Mutating a Minibinder Against Peptide Methionine Sulfoxide Reductase

The target was peptide methionine sulfoxide reductase from Actinomycetes: MGGRQAQELDTLLSSIPEGWSRAEVDGQAWGVRRVTRAGGKVISLNAERLGDTEQLGANVWITSDGPVLRPCEVPADKVMRFLRAASRWYSA

The starting design was a 66-residue helical minibinder: MKEEIEELVDRYDLFDSEERIEAFEDIEEFLKNHVYGLSEEEIQEKALEFLDFIYELAKERRAARQ

Backbone model:
């Protein structure tokens, strides 16, 4: 993971409030949970599309070299696409 | 050390994000108590390396069962 992607991940995560929130992502409603764990060493990220069973999850580890994305059985690219789309809601 | 860390594959569901974090904390505690001279940052780095290792082991074990 390059430095540009780590900077993007940091920016995208900073827009999401701690705890549970509702977001509109590509015209659909999602519940998004961002929870800081392990004394600030990791962010647990979980998203669920409301009204069906689509979900995604990831841990983001906070290291001295920046955030490191570790998805939960989904491609990293899918998580990044979700975060970029969600950013339009949280940043608006 | 290997045997203790590999036991975490059975103890935790490493495909669950919260249990993965709990496993990380167990690895940190183990390193803190058994490995002399590591900084807090080094402990975190090694714990993440071990966590990645056992996550791959969990994937291999699940695939072998299918």
């Amino acid at each position: 993971m390059g430095g540009r992607q780590a900077q993007e991940l940091d920016t995208l995560l900073s827009s999401i409030p701690e705890g549970w929130s509702r977001a509109e992502v590509d015209g659909q409603a999602w519940g998004v949970r961002r929870v800081t764990r392990a004394g600030g060493k990791v962010i647990s990220l979980n998203a669920e599309r409301l009204g069906d069973t689509e979900q995604l999850g990831a841990n983001v580890w906070i290291t001295s070299d920046g955030p490191v994305l570790r998805p939960c059985e989904v491609p990293a690219d899918k998580v990044m696409r979700f975060l970029r789309a969600a950013s339009r809601w949280y940043s608006a | 050390m290997k045997e203790e860390i590999e036991e975490l594959v059975d103890r935790y569901d490493l495909f669950d994000s919260e249990e993965r974090i709990e496993a990380f904390e167990d690895i940190e505690e183990f390193l803190k108590n058994h490995v002399y001279g590591l900084s807090e940052e080094e402990i975190q780095e090694k714990a993440l390396e071990f966590l990645d290792f056992i996550y791959e082991l969990a994937k291999e074990r699940r695939a072998a069962r299918q």

The binder's second and third helices lay against the target's strands and adjoining loops. This site offered nonpolar side chains (Val42, Trp61, Val68), neutral polar ones (Ser44, Asn46, Asn59) and charged ones (Arg33, Arg37, Lys41, Arg70, Glu73). All structures and binding effects here were computed, not measured, and may be mistaken.

The first candidate had glutamine in place of Ser17, a second-helix residue that only grazed target Ser44, Asn46, Asn59 and Cys72. With this mutation, the binder was predicted to grip the target better than the starting design. Gln17 hydrogen-bonded to target Ser44, Asn46 and Asn59 and to the backbone of Leu45 and Ala58, while resting against Gly57 and Cys72. Its longer side chain, ending in an amide that both donates and accepts hydrogen bonds, probably reached partners that serine could not. Elsewhere, binder Tyr55 gained a hydrogen bond to target Glu73, and binder Arg20 lost one to the backbone of target Arg70. This candidate became the current lead.

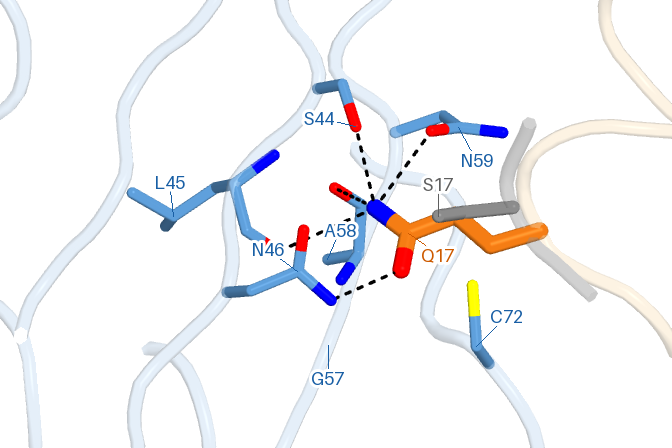
Glutamine (new, orange) in place of binder Ser17 (old, gray), with target residues in blue, including Ser44, Asn46 and Asn59. The close-ups each come from a single predicted structure, whose polar contacts are dashed; the discussion ignores those that don't recur across predictions.

The next candidate had aspartate in place of Glu18, which formed a salt bridge with target Arg37 and a hydrogen bond with target Ser44. By the model's reckoning, it bound about as well as the current lead. The shorter Asp18 kept only the salt bridge, suggesting that the hydrogen bond added little. Glu18 was retained.

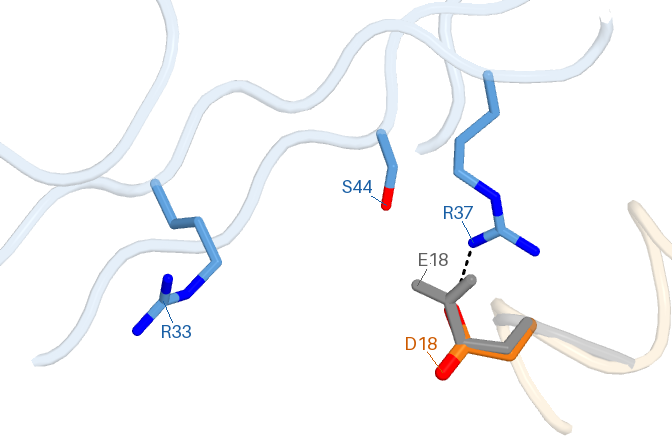
Aspartate in place of binder Glu18, with target Arg33, Arg37 and Ser44.

On the third helix, histidine was tried in place of Tyr55, the hydrogen-bond partner of target Glu73. Binding was expected to be comparable. His55 made no lasting target contact, so that bond appeared dispensable, as did the contact lost between binder Ile21 and target Trp61. The current lead was unchanged.

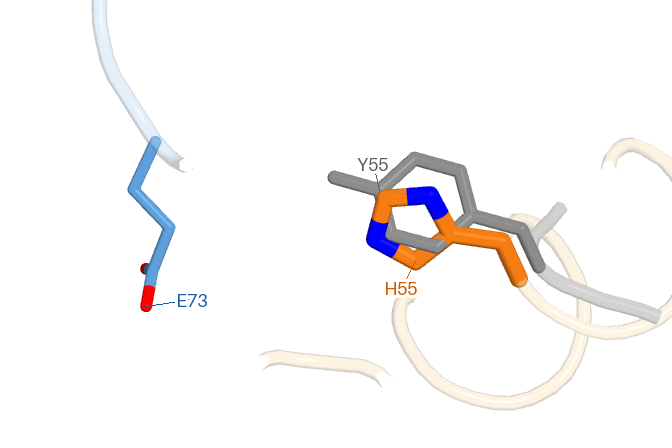
Histidine in place of binder Tyr55, with target Glu73.

Tyrosine was then put in place of Leu48, which lay against target Trp61 from the third helix. Compared with the current lead, this was predicted to reduce affinity. Tyr48 still met Trp61 and added packing and a hydrogen bond with target Arg70, while binder Ile21 lost Trp61. The contacts did not readily explain the decline, though a bulky polar ring may have suited the spot less well. Leu48 stayed.

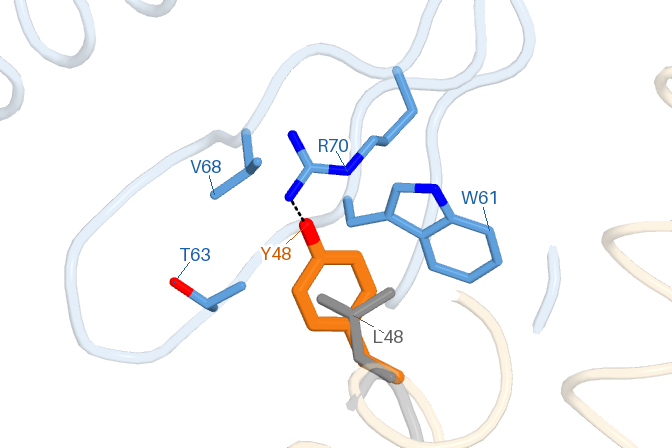
Tyrosine in place of binder Leu48, with target Trp61, Thr63, Val68 and Arg70.

Another candidate had arginine in place of Gln17, whose hydrogen bonds reached target Ser44, Asn46, Asn59 and the nearby backbone. With arginine in place, computed binding was far weaker than for the current lead. The binder could not be positioned reliably, so its contacts were unknown. A long, charged side chain that cannot accept hydrogen bonds was probably a poor match for this neutral polar patch. The mutation was discarded.

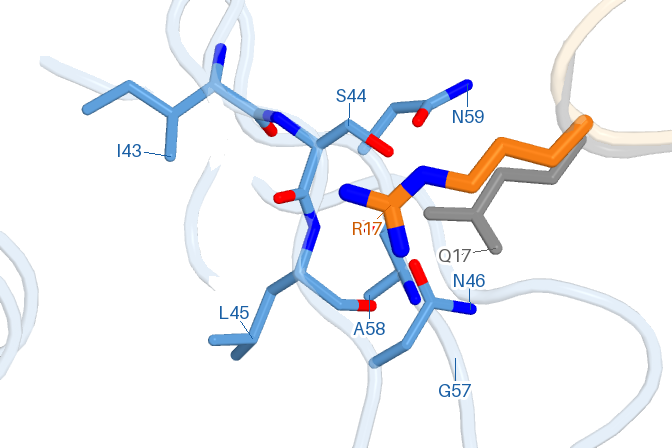
Arginine in place of binder Gln17, overlaid on the current lead's pose, with target residues including Ser44, Asn46 and Asn59.

Next came tyrosine in place of Phe24, a second-helix residue resting on target Lys41 and Trp61. In the model, this seemed to leave affinity intact. Tyr24 kept Trp61 but not Lys41, suggesting that a ring against the tryptophan was sufficient. The current lead kept phenylalanine.

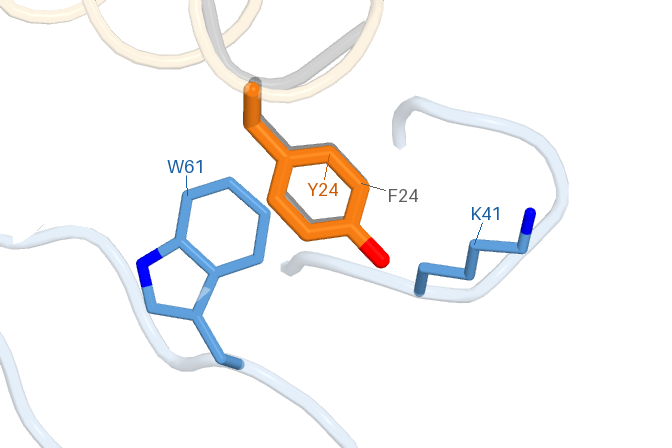
Tyrosine in place of binder Phe24, with target Lys41 and Trp61.

Lysine was tried in place of Gln17, amid the hydrogen bonds to target Ser44, Asn46 and Asn59. With this mutation, the binder was predicted to grip far worse than the current lead. Again, no dependable bound structure emerged. Lysine is slimmer than arginine but is likewise charged and only donates hydrogen bonds, which pointed to a need for glutamine's neutral amide. Gln17 remained.

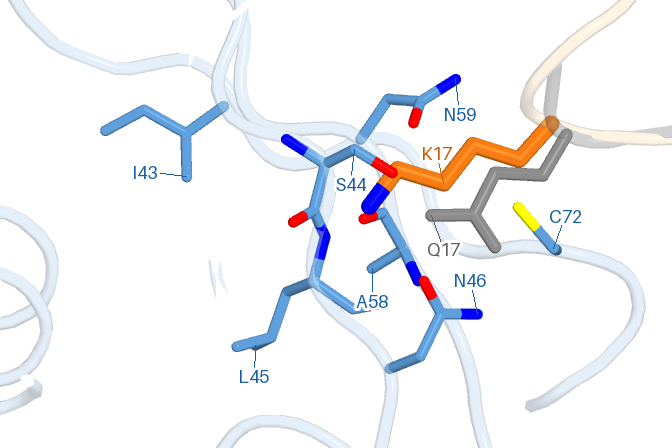
Lysine in place of binder Gln17, overlaid on the current lead's pose, with target residues including Ser44, Asn46 and Asn59.

The following candidate had histidine in place of Glu41, a third-helix residue that just brushed target Ser64. The model rated it about as good a binder as the current lead. His41 was equally peripheral, which probably explained the indifference, although binder Ile21 lost target Trp61 and binder Tyr55 lost target Glu73. It was not adopted.

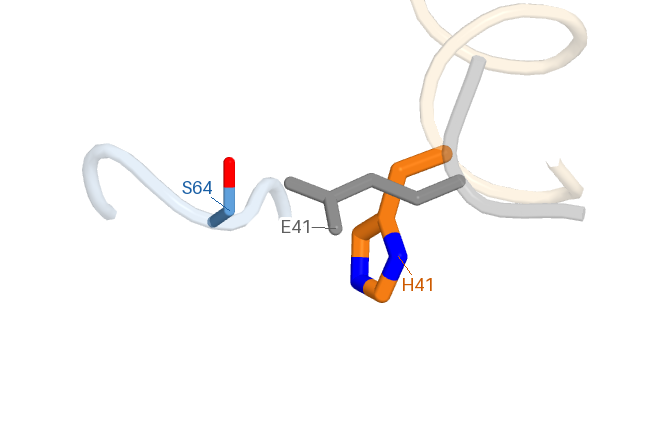
Histidine in place of binder Glu41, with target Ser64.

Proline was put in place of Leu48, beside target Trp61. Binding was predicted to be poorer than for the current lead. Pro48 still touched Trp61, but contacts shifted elsewhere: binder Phe15 and Ile21 lost target Glu73 and Trp61, respectively, while binder Glu41 and Asp52 settled against target Ser64 and Arg70. Proline may have strained the helix and, like tyrosine, failed to reproduce leucine's fit. Leucine was kept.

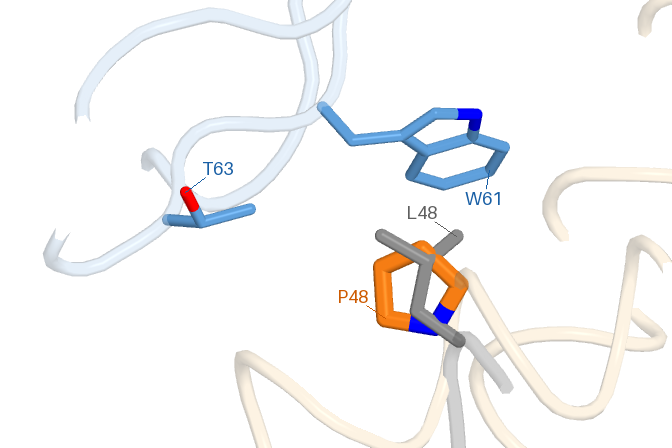
Proline in place of binder Leu48, with target Trp61 and Thr63.

On the second helix, methionine went in place of Ile21, which nestled among target Arg37, Val42, Asn59 and Trp61. This was predicted to reduce affinity greatly relative to the current lead. Met21 kept only Arg37 and Val42. Farther along, binder Phe24 and Glu28 lost their packing against target Lys41, and binder Glu25 lost target Ala38. The longer, unbranched side chain may have unseated this stretch of helix. The candidate was set aside.

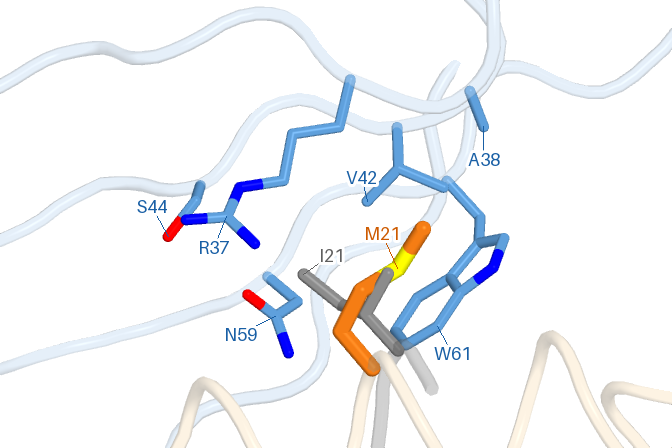
Methionine in place of binder Ile21, with target residues including Arg37, Val42, Asn59 and Trp61.

On the third helix, leucine went in place of Gln44, which leaned on target Lys41 and hydrogen-bonded to the backbone of target Ile62. With leucine in place, modelled binding was stronger than for the current lead. Leu44 gave up the hydrogen bond and lay against target Lys41 and Thr63. Binder Phe24 gained target Val42 and binder Leu48 gained target Val68, although binder Ile21 lost target Trp61. Better nonpolar packing probably outweighed the lost bond. This candidate, carrying Gln17 and Leu44, became the current lead.

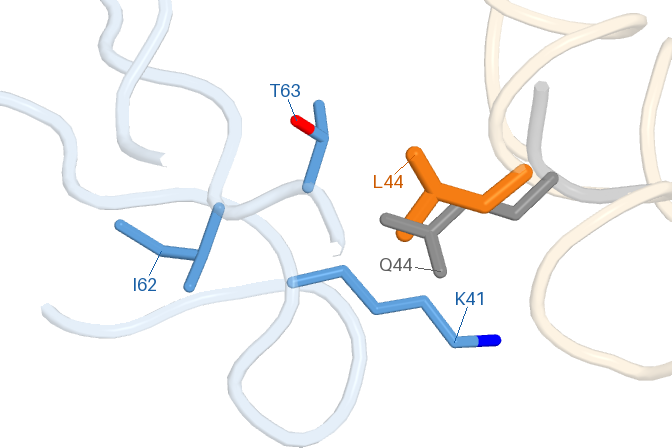
Leucine in place of binder Gln44, with target Lys41, Ile62 and Thr63.

Leucine was next tried in place of Glu25, which rested on Ala38 in a target loop. In the model, this seemed to diminish affinity. Leu25 scarcely reached Ala38. Binder Gln17, Ile21 and Phe24 lost target Gly57, Arg37 and Val42, respectively, though Ile21 regained target Trp61. A small shift of the second helix may have been responsible. Glu25 was retained.

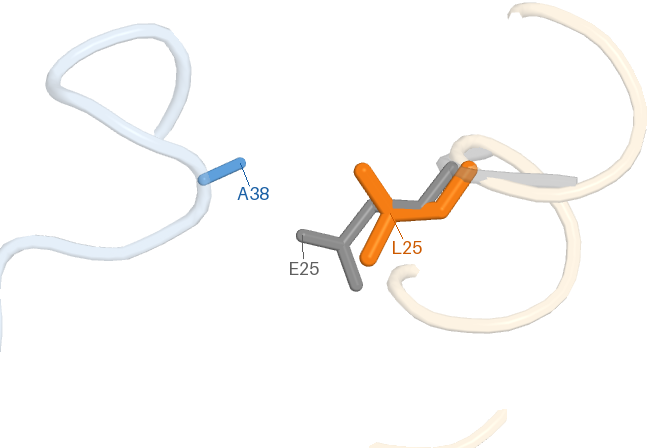
Leucine in place of binder Glu25, with target Ala38.

Tyrosine in place of Phe24 was revisited, now that the ring touched target Val42 as well as Lys41 and Trp61. This binder was predicted to grip about as well as the current lead. Tyr24 again met only Trp61, implying that the other contacts were not essential. Phe24 stayed.

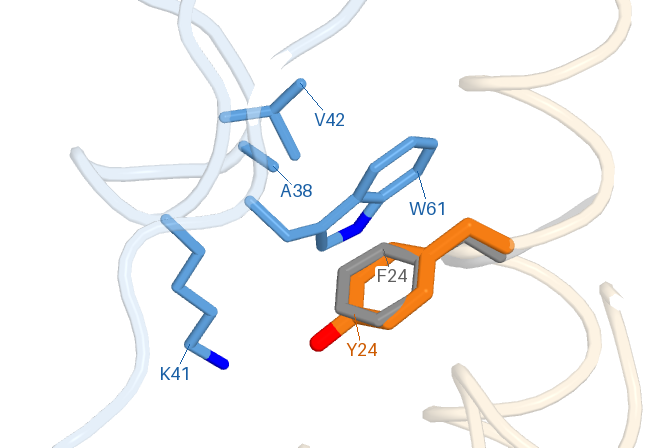
Tyrosine in place of binder Phe24, with target Ala38, Lys41, Val42 and Trp61.

Another candidate had proline in place of Glu41, still in glancing contact with target Ser64. By the model's reckoning, it roughly matched the current lead. Pro41 had no stable target partner. Binder Glu45 moved away from the like charge of target Asp65, while binder Arg20 approached that of target Arg70. This fringe position apparently mattered little, and the mutation was not kept.

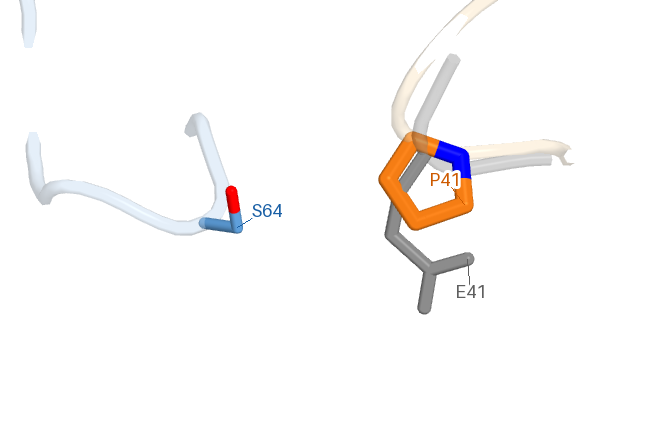
Proline in place of binder Glu41, with target Ser64.

Lysine was put in place of Glu18, which now formed salt bridges with target Arg33 and Arg37 and a hydrogen bond with target Ser44. Binding was expected to be comparable to that of the current lead. Yet Lys18 lost these interactions and sat near the positive Arg37, binder Arg20 neared target Arg70, and binder Tyr55 lost target Glu73. The contacts did not explain this tolerance. The current lead stood.

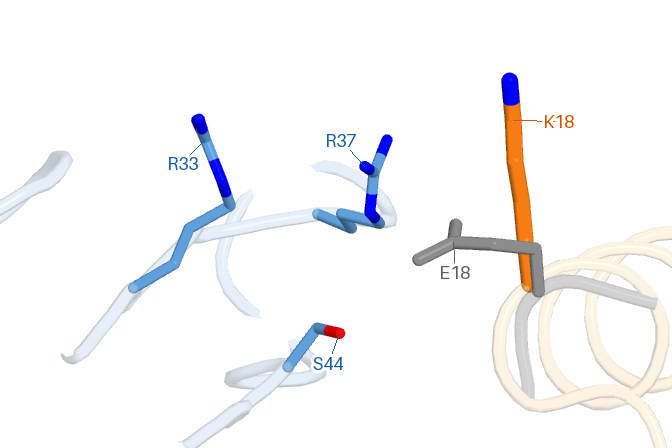
Lysine in place of binder Glu18, with target Arg33, Arg37 and Ser44.

Leucine was tried in place of Phe24, whose ring lay on target Lys41, Val42 and Trp61. Compared with the current lead, this was predicted to reduce affinity sharply. Leu24 kept only Trp61, which binder Ile21 also regained, while binder Glu18 and Glu25 lost target Ser44 and Ala38, respectively. Tyrosine had also kept only Trp61, without penalty, so the likely cause was the loss of a broad aromatic ring. The mutation was rejected.

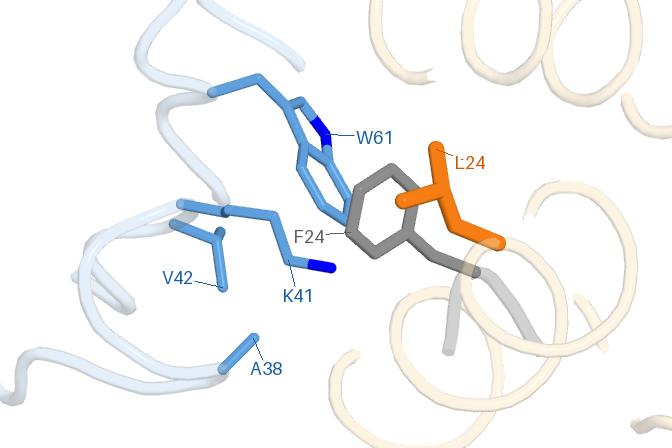
Leucine in place of binder Phe24, with target Ala38, Lys41, Val42 and Trp61.

The best design had glutamine in place of Ser17 and leucine in place of Gln44, and was predicted to bind far better than the start, with a confidently modelled interface: MKEEIEELVDRYDLFDQEERIEAFEDIEEFLKNHVYGLSEEEILEKALEFLDFIYELAKERRAARQ

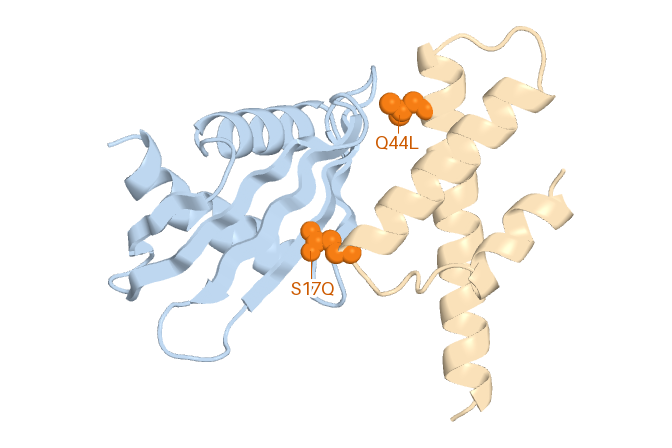
The final complex, with the target pale blue, the binder pale orange, and binder Gln17 and Leu44 as orange spheres.

Against this target, the predictions favored a polar anchor beside a well-fitted nonpolar face. On the binder's second helix, they favored glutamine at 17 to bond with target Ser44, Asn46 and Asn59, branched isoleucine at 21 against target Arg37 and Val42, and phenylalanine or tyrosine at 24 against target Trp61. On the third helix, they favored leucine at 44 against target Lys41 and Thr63, and at 48 against target Trp61 and Val68. Binder positions 18, 41 and 55 tolerated the mutations tried. The predictions argued against leucine at 25 and tyrosine or proline at 48, and most strongly against a long positive side chain at 17, methionine at 21 and leucine at 24.